Minibinder variants against Klebsiella oxytoca NifZ

The target is NifZ, a protein of the nitrogen fixation system of Klebsiella oxytoca. The site is a group of beta strands and adjoining loops, offering an open strand edge, a hydrophobic patch and several charged side chains.

Target sequence: MRPKFTFSEEVRVVRAIRNDGTVAGFAPGALLVRRGSTGFVRDWGVFLQDQIIYQIHFPETDRIIGCREQELIPITQPWLAGNLQYRDSVTCQMALAVNGDVVVSAGQRGRVEATDRGELGDSYTVDFSGRWFRVPVQAIALIEEREE

Starting minibinder, 92 residues: MKEVTINKLEIREADGSALVQVEFTVKDEQGVESQWSATAMIYFKGGRATAFLFVNQPGNVVSIAEFEVDPDADAEGIAEEVLAKIREVVQQ

All structures and outcomes here are model predictions, and none comes from an experiment.

In the starting complex, the binder's fifth strand pairs with the target's strand edge: binder Asn60, Val62 and Ile64 make backbone hydrogen bonds along target Ala95 and Ala97. Binder Phe52 and Phe54 cover the target's Arg134 to Pro136 stretch. Binder Arg12, Ala14, Leu19 and Met41 meet the segment around target Leu120. Each mutant is ranked against the baseline, the best design so far, beginning with the starting sequence.

Note on A18V/Y43N/F54I: predicted binding goes down. Binder Phe54 lies across target Arg134, Val135 and Pro136, whereas isoleucine reaches only Pro136. Binder Tyr43 grazes target Asp116, Ser123 and Arg134, and asparagine keeps just the faint Arg134 contact. Position 18 stays at the fringe of target Leu120. Losing the broad aromatic face at 54 is a plausible cause, though the three mutations are not tested separately. None is kept.

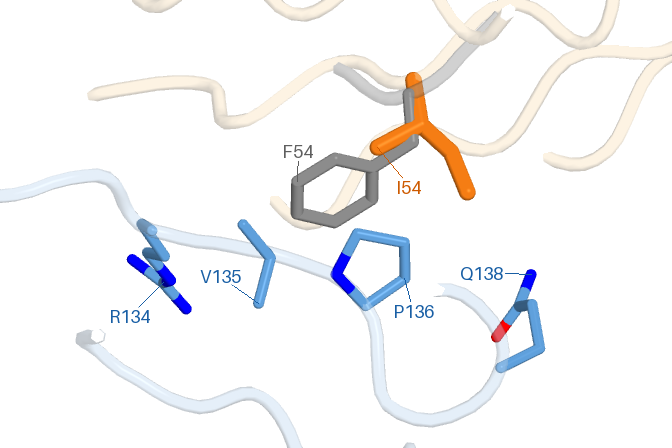
F54I beside target Arg134, Val135, Pro136 and Gln138, with the old side chain in gray, the new one in orange and target residues in blue. Throughout, dashed lines are the polar contacts of just the one model drawn; the discussion ignores those that don't recur across predictions.

The model says Q35E leaves the interface about as strong as before. Neither glutamine nor glutamate at this spot on the binder's third strand makes a lasting contact with the target, which probably explains why the added charge is tolerated. Some contacts shift elsewhere, with no net benefit, and the baseline stands.

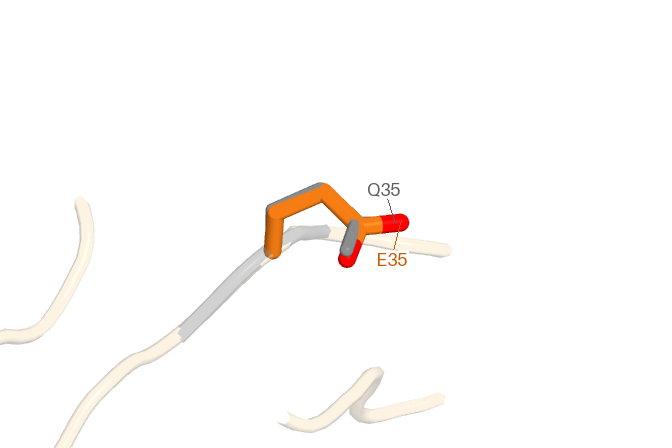
Q35E, with the old binder laid onto the new pose and no target residue near enough to draw.

A change is made to the binder: N60W. The predicted outcome for binding is a slight decline. In the loop before the fifth strand, binder Asn60 hydrogen bonds to the backbone of target Gln93. Tryptophan gives up that bond, while still resting against target Met94 and keeping the backbone pairing with Ala95. The large ring gains no new partner and may be awkward to accommodate in this loop. Asn60 stays.

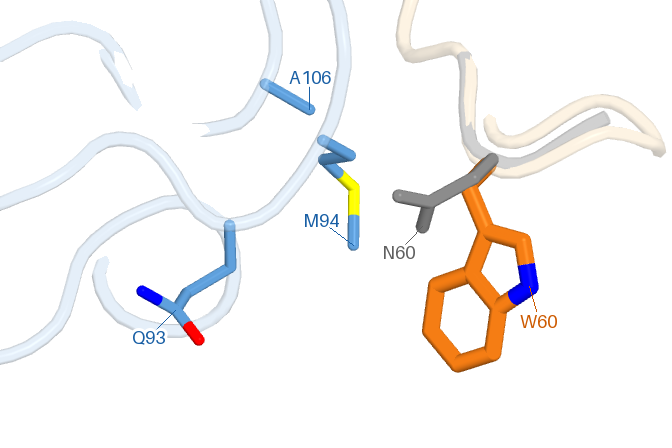
N60W with target Gln93, Met94 and Ala106.

Note on L19I/M41H/Q92S: computed binding drops. On the third strand, binder Met41 lies along target Gly121, Asp122 and Ser123, but histidine only brushes Asp122. At the binder's C terminus, Ser92 still touches target Asn99 but lacks glutamine's hydrogen bond to the Gly100 backbone. Binder Ile19 meets target Leu120 as leucine does. The losses at 41 and 92 could each contribute, and the mutant is set aside.

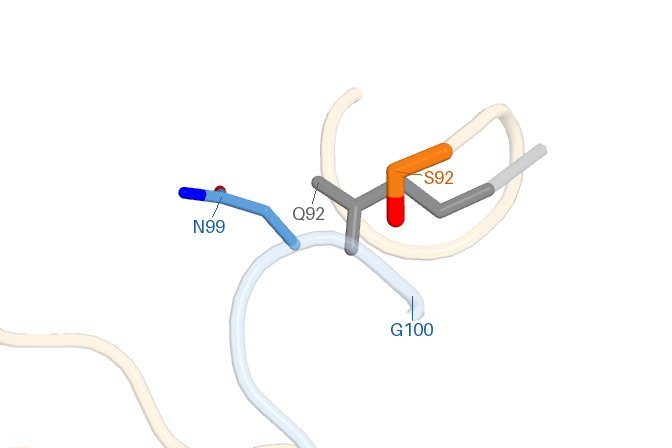
Q92S next to target Asn99 and Gly100.

The model says L19K/M41Y/S63E leaves binding roughly level. Binder Ser63, on the fifth strand, hardly reaches target Ala97, while glutamate sits against Ala97, Val98 and Asn99 and hydrogen bonds to the backbone of Asn99 and Gly100. Binder Lys19 keeps the contact with target Leu120 and adds a bond to its backbone. Against this, binder Tyr41 only skims the target, and binder Gln92 loses its bond to Gly100. Gains and losses may cancel, and the baseline is unchanged.

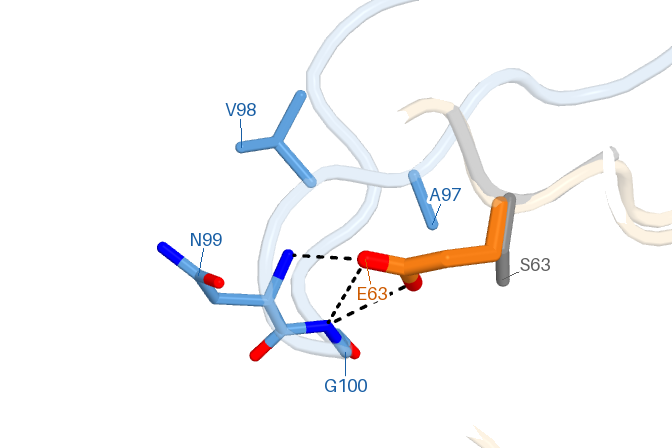
S63E alongside target Ala97, Val98, Asn99 and Gly100.

The binder receives M41T, and the expected outcome for binding is a decline. Methionine's contacts with target Gly121, Asp122 and Ser123 disappear, and threonine makes no stable contact in their place. Threonine generally suits a beta strand, so the likelier problem is that it is too short to span the gap. New hydrogen bonds from binder Tyr43 to target Ser123 and Arg134 do not make up the difference. Met41 is retained.

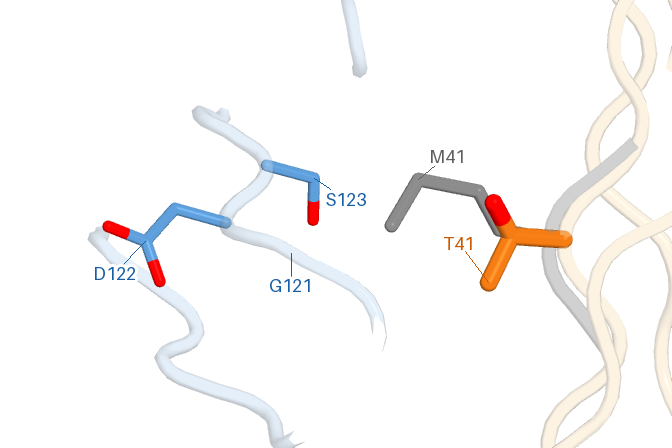
M41T with target Gly121, Asp122 and Ser123.

Note on A14M/M41L/I64L: modelled binding stays about where it is. Binder Leu64 keeps isoleucine's contacts with target Val98 and Phe133 and also reaches Leu96. Binder Leu41 trades the target's Gly121 to Ser123 stretch for Leu120, which binder Leu19 no longer contacts. On the first strand, Met14 touches target Glu119 and Leu120 just as alanine does. A gain at one position could be masking a loss at another. The combination is not carried forward.

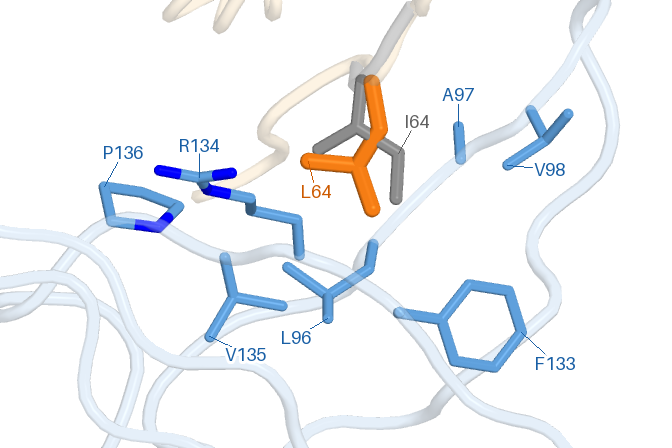
I64L in the triple mutant, among target residues including Leu96, Val98 and Phe133.

The model says F52E weakens the interface with the target. Binder Phe52, on the fourth strand, rests against target Arg134. Glutamate keeps that contact and adds a salt bridge, yet ranks lower. An aromatic ring can pair well with arginine without the cost of stripping water from a carboxylate, which may be why the charge pair is a poor trade. Binder Ile64 also loses touch with target Val98. Phe52 remains.

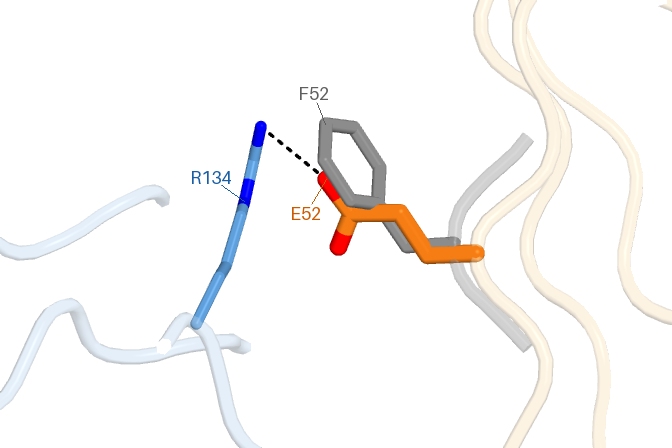
F52E beside target Arg134.

A change is made to the binder: Y43K. The predicted outcome for binding is an improvement. Tyrosine at this third-strand position makes only glancing contact with target Asp116, Ser123 and Arg134, whereas lysine forms a salt bridge with Asp116. The gain probably comes from a long, flexible side chain bringing a positive charge to that carboxylate. Unlike the swap at 52, this one sacrifices little aromatic packing. The Y43K mutant becomes the baseline.

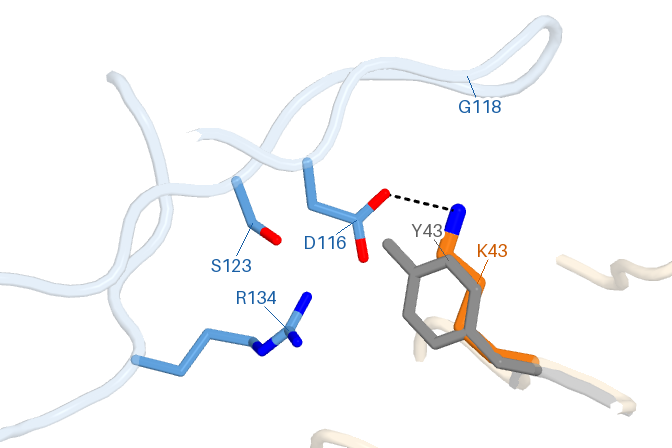
Y43K with target Asp116, Gly118, Ser123 and Arg134.

Note on N60G: predicted binding stays put relative to the new baseline. Glycine loses the hydrogen bond to target Gln93 and the contact with Met94, but preserves the backbone pairing with Ala95. The asparagine side chain therefore looks dispensable, which suggests that tryptophan's small penalty has more to do with bulk than with the missing bond. With nothing gained, Asn60 is kept.

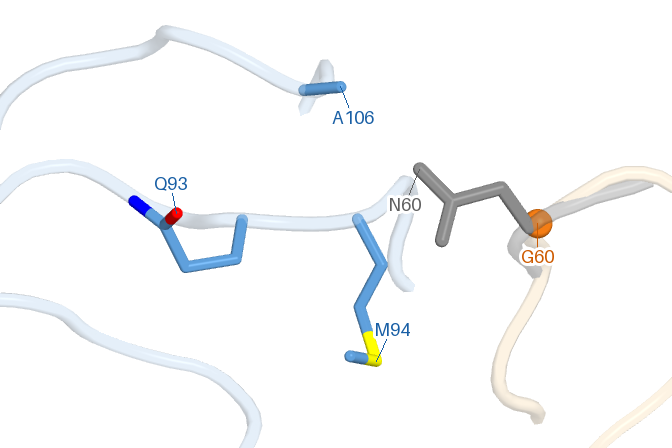
N60G near target Gln93, Met94 and Ala106.

The model says I64W slightly weakens the interface. Tryptophan holds the backbone bond to target Ala97 and the contact with Phe133, and adds a hydrogen bond to the Arg134 backbone. However, it loses isoleucine's contact with target Val98, and binder Phe54 comes off Arg134. The rigid indole may fit this hydrophobic patch less neatly than an aliphatic side chain. The mutation is dropped.

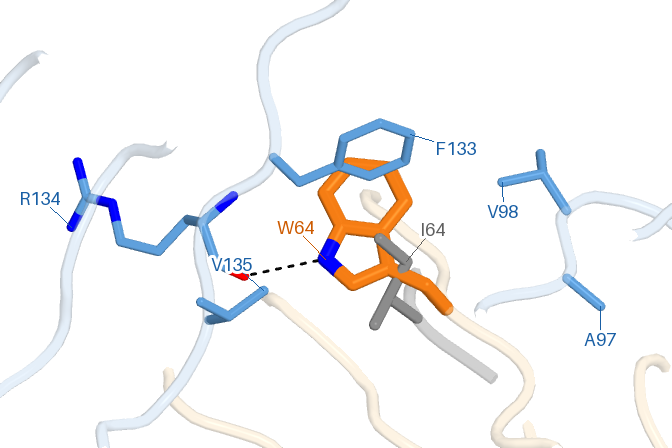
I64W with target Ala97, Val98, Phe133, Arg134 and Val135.

The binder receives I64L on its own, and the computed outcome for binding is a slight improvement. Leucine preserves the pairing with target Ala97 and the contacts with Val98 and Phe133, and again adds Leu96. It matches isoleucine in size but branches farther from the backbone, which appears to cover the patch more fully. So small a benefit could easily be hidden in the earlier triple mutant. The baseline now carries Y43K/I64L.

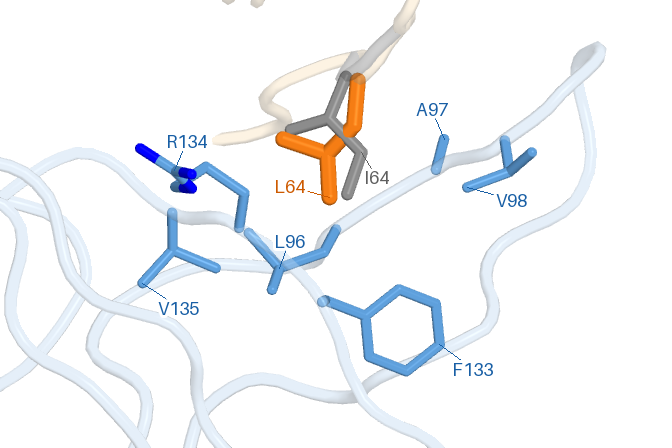
I64L among target residues including Leu96, Ala97, Val98 and Phe133.

Note on F54Y: expected binding goes down. Tyrosine on the binder's fourth strand still covers target Val135 and Pro136 but loses Arg134, and binder Met41 slips off target Asp122. The added hydroxyl may shift the ring or be costly to bury. Isoleucine at 54 also loses Arg134, but that contact lapses harmlessly in N60G, so it cannot be the whole explanation. Phe54 stays.

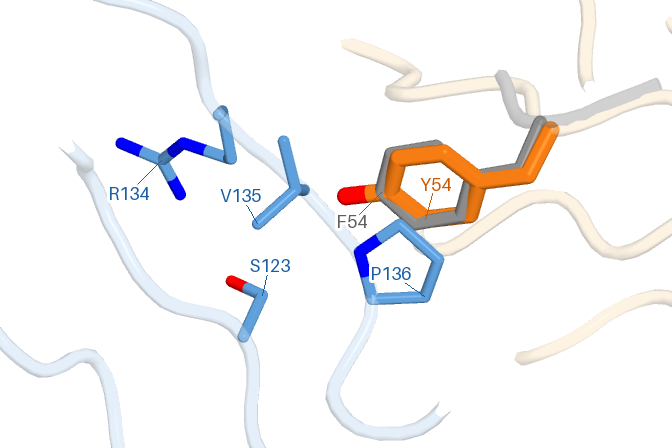
F54Y beside target Ser123, Arg134, Val135 and Pro136.

The model says D15P/S17E/V62L strengthens the interface with the target. Binder Leu62 keeps valine's backbone bonds and its contact with target Met94, and extends to Leu96 and Pro136. On the second strand, Ser17 only grazes target Leu120, while glutamate lies against Gly118 and Leu120 and hydrogen bonds to the backbone of Glu119 and Leu120. Binder Pro15 replaces an aspartate with no lasting contact, lightly touches target Glu119 and may stiffen its own loop. Fuller packing and new hydrogen bonds both plausibly help, but no single mutation can be credited. All three are kept.

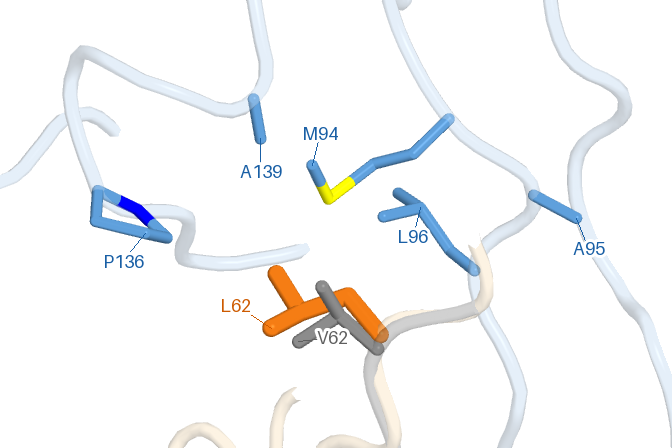
V62L with target Met94, Ala95, Leu96, Pro136 and Ala139.

The best design of the series is D15P/S17E/Y43K/V62L/I64L. It ranks far above the start, and its interface is predicted with confidence.

Final sequence: MKEVTINKLEIREAPGEALVQVEFTVKDEQGVESQWSATAMIKFKGGRATAFLFVNQPGNVLSLAEFEVDPDADAEGIAEEVLAKIREVVQQ

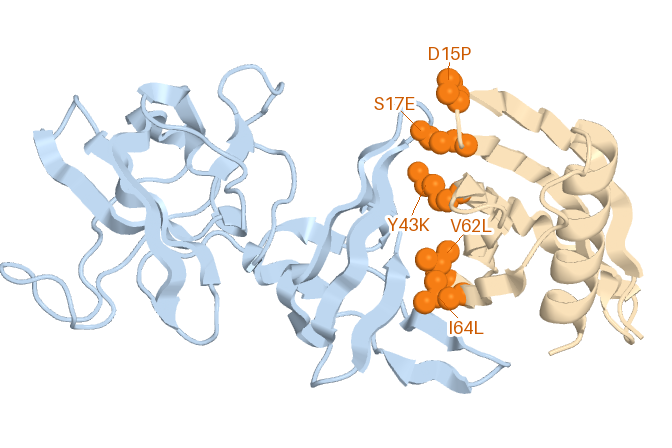
The whole final complex, with the target in pale blue, the binder in pale orange and side chains that differ from the start as orange spheres.

The predictions favor a binder that pairs a strand with target Ala95 and Ala97 and fills the neighboring hydrophobic patch with medium aliphatic side chains. Leucine at binder 64 helps slightly, and leucine at 62 belongs to a favorable combination; both reach target Leu96. Phenylalanines at binder 52 and 54 are preferred over the target's Arg134 to Pro136 stretch, as is lysine at 43 opposite target Asp116. Around target Leu120, the favored arrangement has a long methionine at binder 41 and, on evidence shared with other mutations, a glutamate at 17 bonding to the loop backbone. Binder 35 tolerates glutamate and 60 tolerates glycine. The predictions argue against threonine at 41, glutamate at 52, tyrosine and possibly isoleucine at 54, and, more mildly, tryptophan at 60 or 64.